User: What surface does this minibinder cover on its target, a winged helix-turn-helix domain-containing protein from Chitinophagaceae?

Target sequence: MRNIYEQIQELEGIPGLSKHEQFVQGIINSINAKTLGRGDLLPSVNQLIYKLGFARETIAKGYKELVERGIVQSQNRKGFYVSSDDTGQQLKVALLLYAFDTFQETFYKTFRARLGDNIHIDVFFHHNNIEIFEAIIASTKGRYGMYV

Starting binder: SRFKVFVMLTAAQVQVELLEQETKDNKAMIASGKGSPEELRRAADAVERHSVRLVGLRATVERLKAQL

Predicted starting complex, target first:
């Protein structure tokens, strides 16, 4: 089982992922993998600087975001703790396709391979129907970091 | 964010590559003459549709590259 630092570090090299986003997503992945659970103490900002080499501002921004999202809580003089094991906010992409066919299947497989295993992709089919498209958006609100 | 730009760029690039390959395959079938008249007509129609889509997708690729 990879520790929290290893899970953050494995996200290095994803193009377009800032170190702040890398840190945040690594924490989320650790919770989803059950390496961290509700009530667990998270590393201090100083420990993270030492182990990861990230700037203090990067880590502080990441913890601020996690607190704002309700995933982590700050307790005065005690540090940061996991406040929820419902992260819901992993790197998730909703891929909106016209219909299932050979071309779109090939697109999906190629697209997924280039993004890598650390990005979760769910596929939805809208058939160019506005009512279906709106239903997909409504039913997925808040579950994805972006739509393609 | 740069992550979102990267994901959108990847999607556009993959679409360009697949449409270009399908266009190449369709043109080869048309040149060979192998297939029913209906199959050859569908290949020619697809080449035309892909040509229109590729113009927009290539512009999207360049725009997204500039944002990285």
């Amino acid at each position: 089982m990879r520790n929290i630092y290893e899970q953050i570090q494995e996200l290095e090299g994803i193009p377009g992922l800032s170190k702040h986003e890398q840190f945040v997503q690594g924490i989320i992945n650790s919770i989803n993998a059950k390496t961290l659970g509700r009530g667990d103490l998270l590393p201090s900002v100083n420990q993270l600087i030492y182990k990861l080499g990230f700037a203090r501002e990067t880590i502080a921004k990441g913890y601020k975001e996690l607190v704002e999202r309700g995933i982590v809580q700050s307790q005065n003089r005690k540090g940061f703790y996991v406040s929820s094991d419902d992260t819901g906010q992993q790197l998730k992409v909703a891929l909106l396709l016209y219909a299932f066919d050979t071309f779109q299947e090939t697109f999906y497989k190629t697209f997924r391979a280039r993004l890598g295993d650390n990005i979760h992709i769910d596929v939805f089919f809208h058939h160019n129907n506005i009512e279906i498209f709106e239903a997909i958006i409504a039913s997925t609100k808040g579950r994805y970091g972006m739509y393609v | 964010s740069r992550f979102k730009v990267f994901v959108m760029l990847t999607a556009a690039q993959v679409q360009v590559e697949l449409l270009e390959q399908e266009t190449k395959d369709n043109k080869a079938m048309i040149a060979s003459g192998k297939g029913s008249p209906e199959e050859l007509r569908r290949a020619a129609d697809a080449v035309e549709r892909h040509s229109v889509r590729l113009v927009g997708l290539r512009a999207t690729v360049e725009r997204l590259k500039a944002q990285l």

Reply: It covers a largely hydrophobic strip, running from target Phe103, Phe107, Phe111 and Arg114 on a helix to Leu91, Met146 and Val148 on nearby strands. The binder lays its first helix along it. All structures and binding outcomes here are computed, not measured. Each candidate carries edits to the template, the best binder so far, and is compared with it.

User: What happens with Lys4Thr and Val14Glu?

Reply: Predicted binding is much weaker, and the candidate has no reliable placement on the target. In the template, Lys4 touches target Met146, while Val14 nestles against target Phe107, Thr110 and Arg114. Burying a charge there could be costly, though either edit may be responsible.

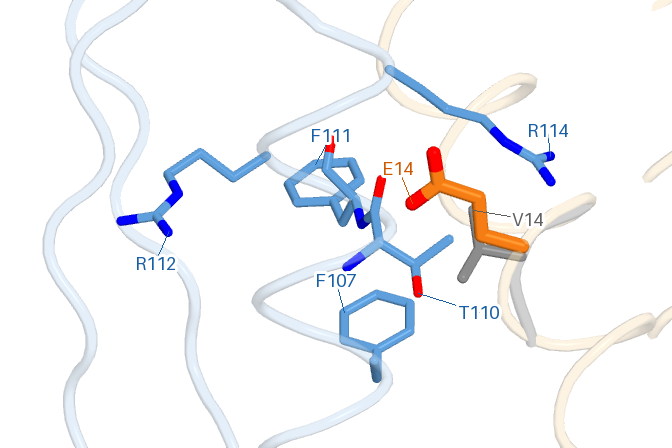
Val14Glu is overlaid on the earlier pose near target Phe107, Thr110 and Arg114, with the old side chain gray, the new one orange and target residues blue. Only one of the repeated predictions is pictured each time, with dashes for its possible hydrogen bonds; only those that persist from model to model count as bonds in the text.

User: And Lys4Glu with Glu20Gln?

Reply: Predicted binding is about the same. Glu4 touches target Met146 as lysine does, suggesting that this contact does not depend on charge. Neither residue at binder position 20 makes a lasting target contact.

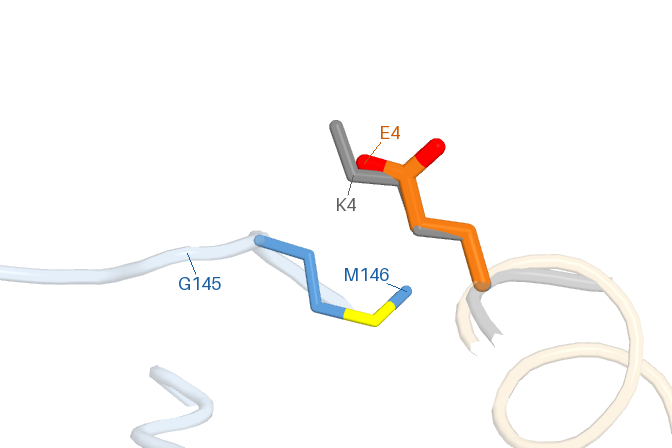
Lys4Glu is shown beside target Gly145 and Met146.

User: What about Gln15Trp and Glu22Asp?

Reply: The pair is predicted to boost binding, and this candidate becomes the template. Gln15 touches target Phe107, whereas Trp15 also reaches target Phe103. The shorter Asp22 keeps glutamate's contact with Phe103. A broad ring plausibly suits this aromatic patch, but neither edit is tested alone.

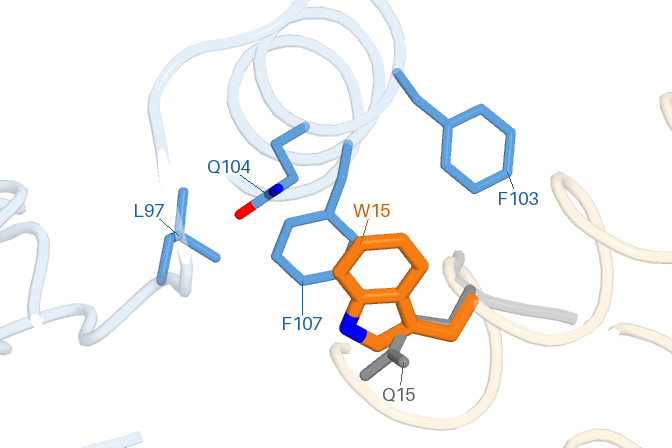
Gln15Trp is shown with target Leu97, Phe103, Gln104 and Phe107.

User: How do Phe3Arg and Thr60Ser fare?

Reply: They are expected to enhance affinity, and both are carried into the new template. Phe3 lies against target Leu17, Leu91 and Ile119. Of these, Arg3 keeps only Leu91, but it adds a hydrogen bond to the backbone of target Gln89. Binder Lys4 gains contact with Leu91 and a hydrogen bond to the target Gly145 backbone, while binder Val7 leaves target Leu115.

Position 60, on the binder's second helix, stays off the interface. Polar anchoring at the edge of the strip may explain the gain, though Ser60 could contribute indirectly.

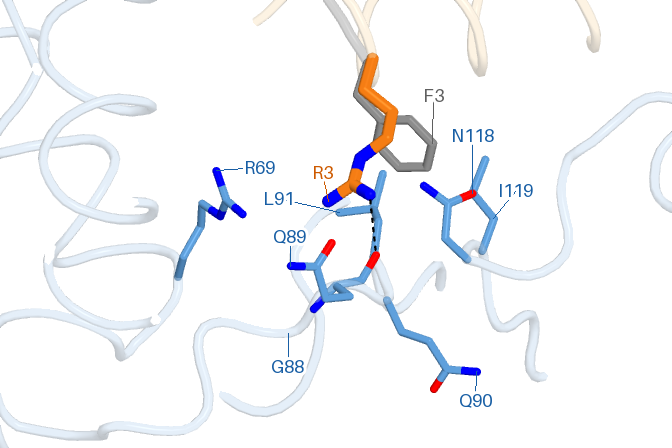
Phe3Arg is shown near target Gln89, Leu91 and Ile119, with the old binder overlaid on the new pose.

User: What do Val7Ile and Asn26Phe do?

Reply: They leave expected affinity essentially unchanged, so the template stays. Val7 touches target Phe111 and Met146, and the slightly larger isoleucine also reaches target Ile119. Binder Arg3 adds a hydrogen bond to the target Asn118 backbone, while position 26 stays off the target. Extra contacts need not bring a predicted gain.

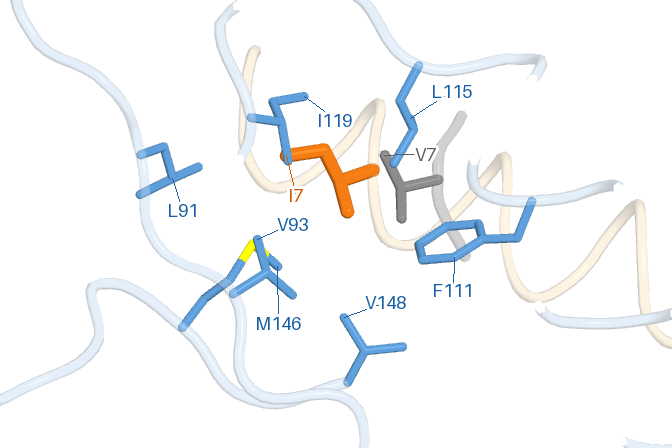
Val7Ile is shown among target Phe111, Leu115, Ile119 and Met146.

User: Suppose Val7Ile comes with Gly35Ala.

Reply: Predicted binding holds level. Ile7 again adds target Ile119 and Arg3 bonds to the target Asn118 backbone, while binder Lys4 loses target Leu91. Position 35, in a binder loop, has no lasting target contact before or after.

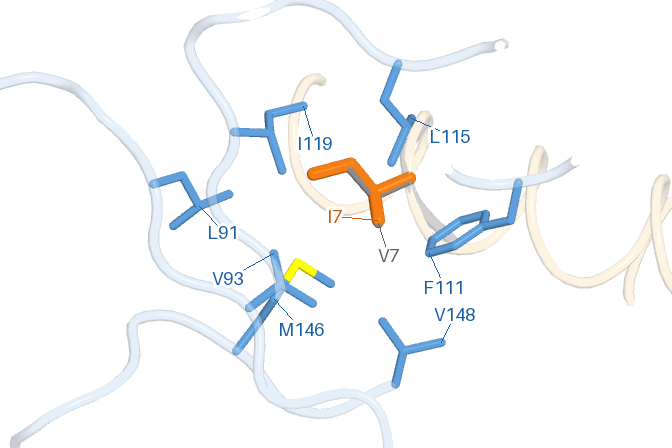
Val7Ile is shown near target Phe111, Ile119 and Met146, with the old binder overlaid on the new pose.

User: What about Val16Gly and Pro37Lys?

Reply: The complex is predicted to be about as stable as before. Neither position engages the target, although binder Met8 slips away from target Val148. Glycine generally weakens helices, but no cost shows in this comparison.

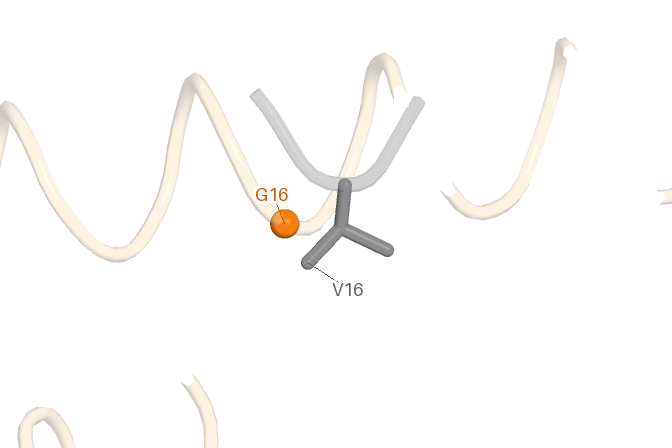
Val16Gly is shown with no target residue close enough to draw.

User: And Val14Thr with Glu17Tyr?

Reply: These edits are expected to reduce affinity. Thr14 keeps valine's contacts with target Phe107 and Thr110, adds Phe111, and hydrogen bonds to target Arg114. However, binder Glu17's salt bridge to Arg114 gives way to a glancing contact from tyrosine, and Met8 loses target Val148. The missing charge pair is a plausible cause, as is a polar hydroxyl in a hydrophobic setting.

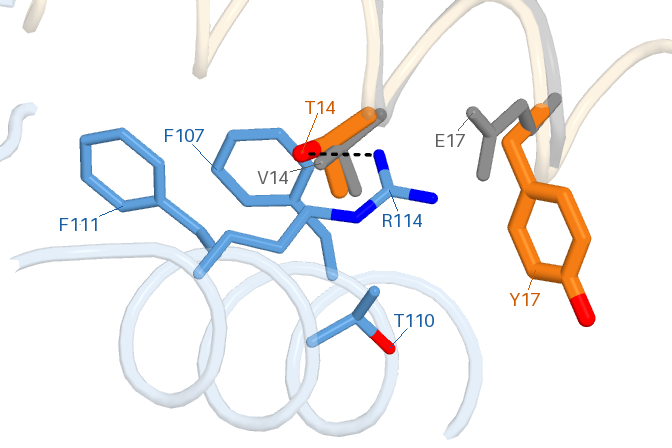
Val14Thr and Glu17Tyr are shown with target Phe107, Thr110, Phe111 and Arg114.

User: What follows from Arg3Tyr and Ala11Glu?

Reply: Together they are predicted to destabilize the complex. Tyr3 keeps target Leu91 but lacks arginine's bond to the target Gln89 backbone. Ala11 touches only target Phe111, whereas Glu11 extends to Phe107 and Val148, putting a charge among hydrophobic groups. Binder Val7 regains target Leu115, but Lys4 loses Leu91 and Met8 loses target Met146 and Val148. Crowding at position 11 may displace the methionine, though the lost hydrogen bond could also matter.

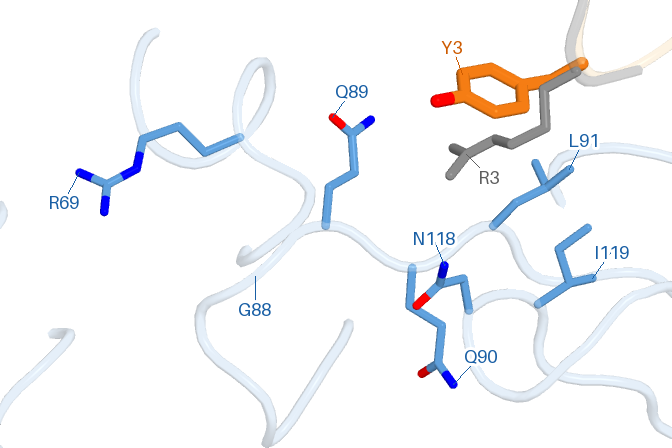
Arg3Tyr is shown near target Gln89, Leu91 and Asn118.

User: How about Val7Ile with Ile30Val?

Reply: Expected affinity hardly moves. Ile7 adds target Ile119 to valine's contacts, binder Lys4 loses target Leu91, and position 30 remains clear of the target.

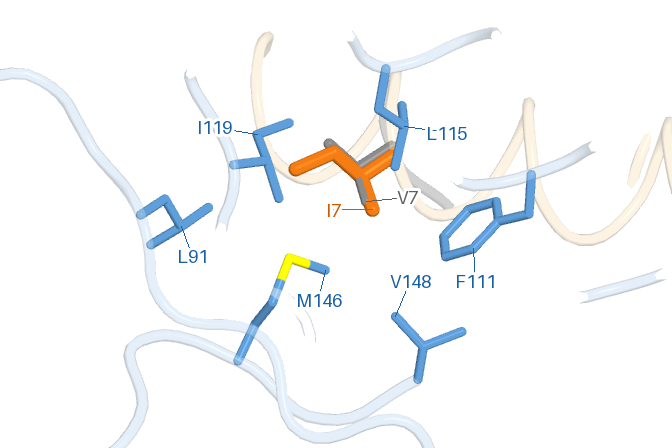
Val7Ile is shown beside target Phe111, Ile119 and Met146, with the old binder overlaid on the new pose.

User: And Val7Ile with Glu48Ala?

Reply: Predicted binding matches the template's. Ile7 reaches target Ile119, Arg3 bonds to the target Asn118 backbone, and position 48 on the binder's second helix stays off the interface. Across these pairings, valine and isoleucine look interchangeable at position 7.

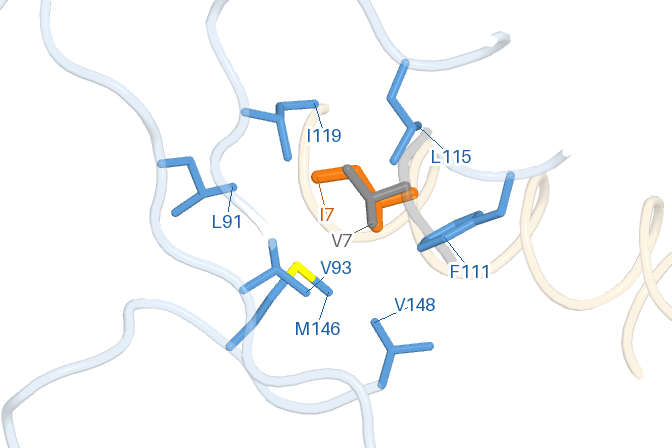
Val7Ile is shown with target Val93, Phe111, Ile119 and Met146.

User: What do Val5Tyr and Pro37Lys change?

Reply: They make little difference to predicted binding. Neither position holds a target contact before or after, so the new ring finds no partner. Binder Met8 loses target Val148, a contact that appears dispensable.

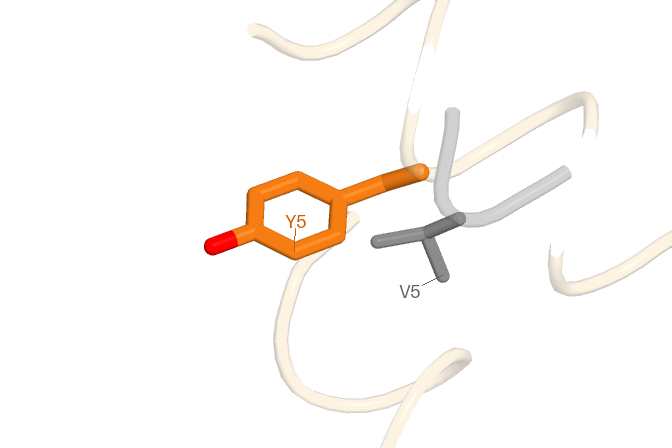
Val5Tyr is shown with no target residue within drawing range.

User: What about Arg2Ser and Val14Trp?

Reply: This pair is predicted to diminish binding sharply. Position 2 has no persistent target contact in either design. Trp14 keeps valine's partners, adds target Phe111 and hydrogen bonds to the target Phe107 backbone, while binder Leu18 loses target Thr106. The contacts alone do not explain so large a drop, but the bulky ring may keep the helices from sitting snugly together.

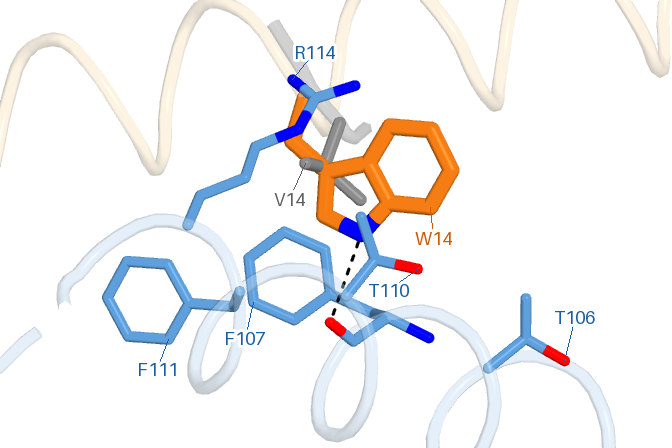
Val14Trp is shown with target Thr106, Phe107, Thr110, Phe111 and Arg114.

User: And Trp15Glu with Asp22Glu?

Reply: Affinity is expected to stay about the same. In the current template, Trp15 touches only target Phe107, and Glu15 does likewise. Position 22 keeps target Phe103, while Met8 loses target Val148. The tryptophan therefore seems inessential here, which cautions against crediting it with the earlier gain.

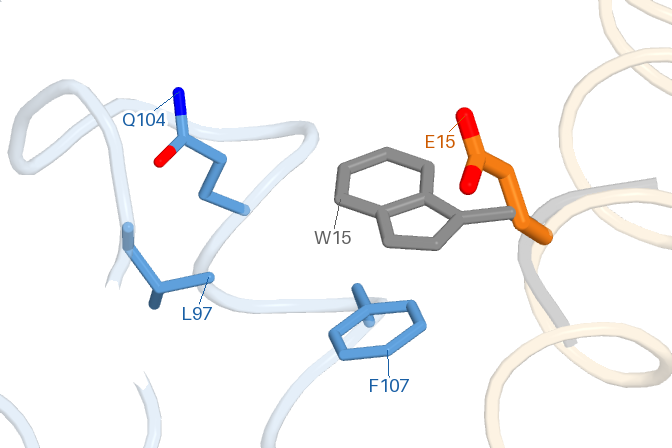
Trp15Glu is shown near target Leu97, Gln104 and Phe107.

User: How do Arg3Lys and Ala11Ile turn out?

Reply: They are predicted to destabilize the complex severely. Lys3 preserves arginine's bond to the target Gln89 backbone and its Leu91 contact, and adds Ile119. Ile11 reaches beyond target Phe111 to Phe107 and Val148. Binder Val7 gains target Ile119 and Val14 gains Phe111, but Met8 loses target Met146 and Val148, and Asp22 loses target Phe103.

Both glutamate and isoleucine at position 11 coincide with Met8 pulling away. That suggests a size limit, although both come with an edit at position 3.

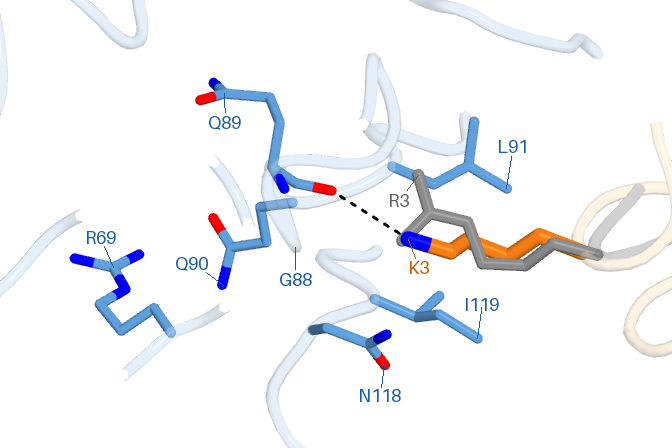
Arg3Lys is shown near target Gln89, Leu91 and Ile119.

User: What happens with Arg2Phe and Lys4Arg?

Reply: Predicted binding is comparable to the template's. Unlike Arg2, Phe2 reaches the target, at Leu17 and Gln25 outside the main strip. Arg4 keeps lysine's bond to the target Gly145 backbone and its Met146 contact, but loses Leu91.

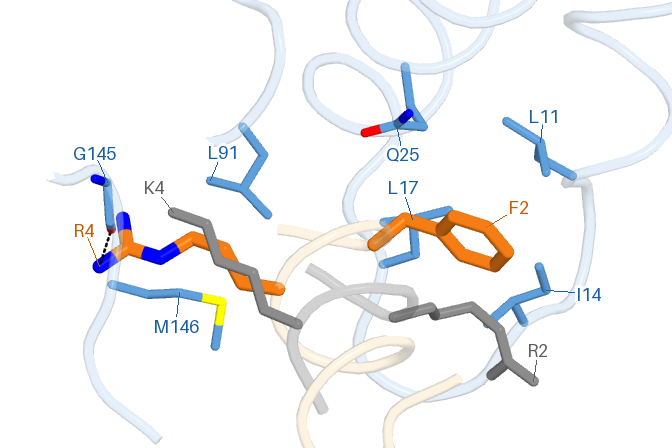
Lys4Arg and Arg2Phe are shown with target Leu17, Gln25, Gly145 and Met146.

User: And Arg2Met with Lys4Arg?

Reply: No appreciable change in affinity is expected. Met2 picks up target His20, while Arg4 again retains target Gly145 and Met146 without Leu91. Peripheral contacts from position 2 seem to add little.

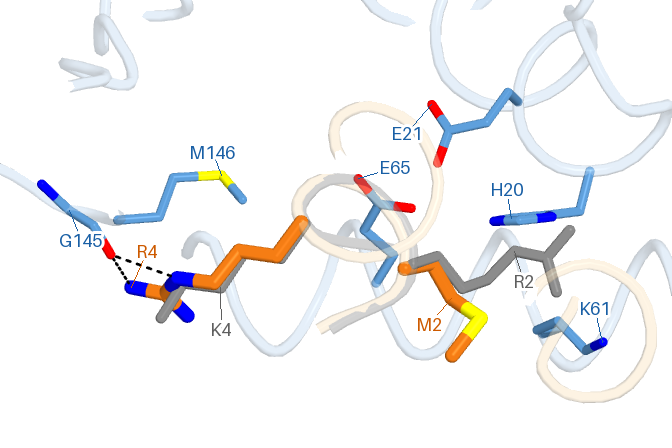
Lys4Arg and Arg2Met are shown near target His20, Gly145 and Met146, with the old binder overlaid on the new pose.

User: What about Val7Arg and Leu68Gln?

Reply: Predicted binding is far weaker, and the candidate's position on the target is too uncertain to read contacts from. In the template, Val7 sits against target Phe111 and Met146, while Leu68 at the binder's tail is off the interface. A long, charged side chain in that hydrophobic site is the likelier cause, though it is not tested alone.

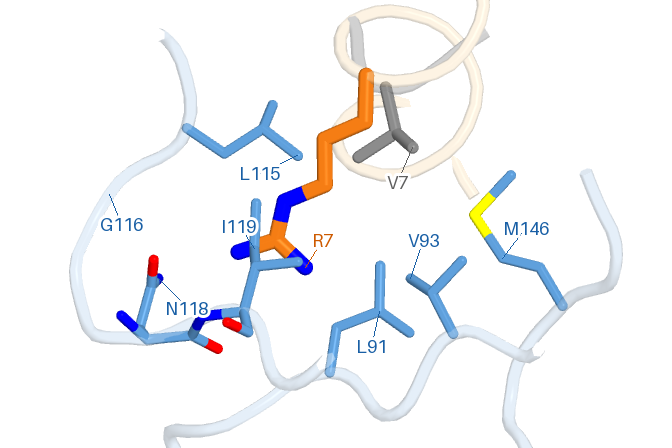
Val7Arg is overlaid on the earlier pose near target Leu91, Leu115, Ile119 and Met146.

User: Which design comes out best overall?

Reply: It is the template carrying Phe3Arg, Gln15Trp, Glu22Asp and Thr60Ser. Its predicted binding is stronger than the starting binder's, and its interface is modelled with confidence.

Final binder: SRRKVFVMLTAAQVWVELLEQDTKDNKAMIASGKGSPEELRRAADAVERHSVRLVGLRASVERLKAQL

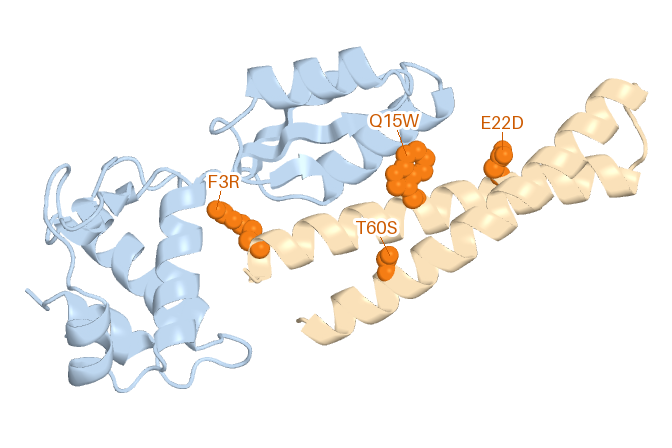
The whole final complex shows the target in pale blue and the binder in pale orange, with side chains that differ from the start as orange spheres.

User: So what does this target want from a binder?

Reply: The predictions favor a helix with compact, nonpolar side chains at the center of the interface: valine or isoleucine at position 7 against target Phe111 and Met146, alanine at 11 against Phe111, and valine at 14 against Phe107, Thr110 and Arg114. Binder Phe6, Met8, Thr10, Leu18 and Leu19 complete the contact surface, though they are never varied.

At the edges, the favored design has polar partners: Arg3 for the target Gln89 backbone, lysine or arginine at 4 for the Gly145 backbone, and Glu17 for Arg114. Positions 2, 4, 15 and 22 appear comparatively tolerant.

Since the edits come in pairs, the cautions are inferences. The predictions argue against charge at binder positions 7, 11 and 14, extra bulk at 11 and 14, and giving up the salt bridge at 17.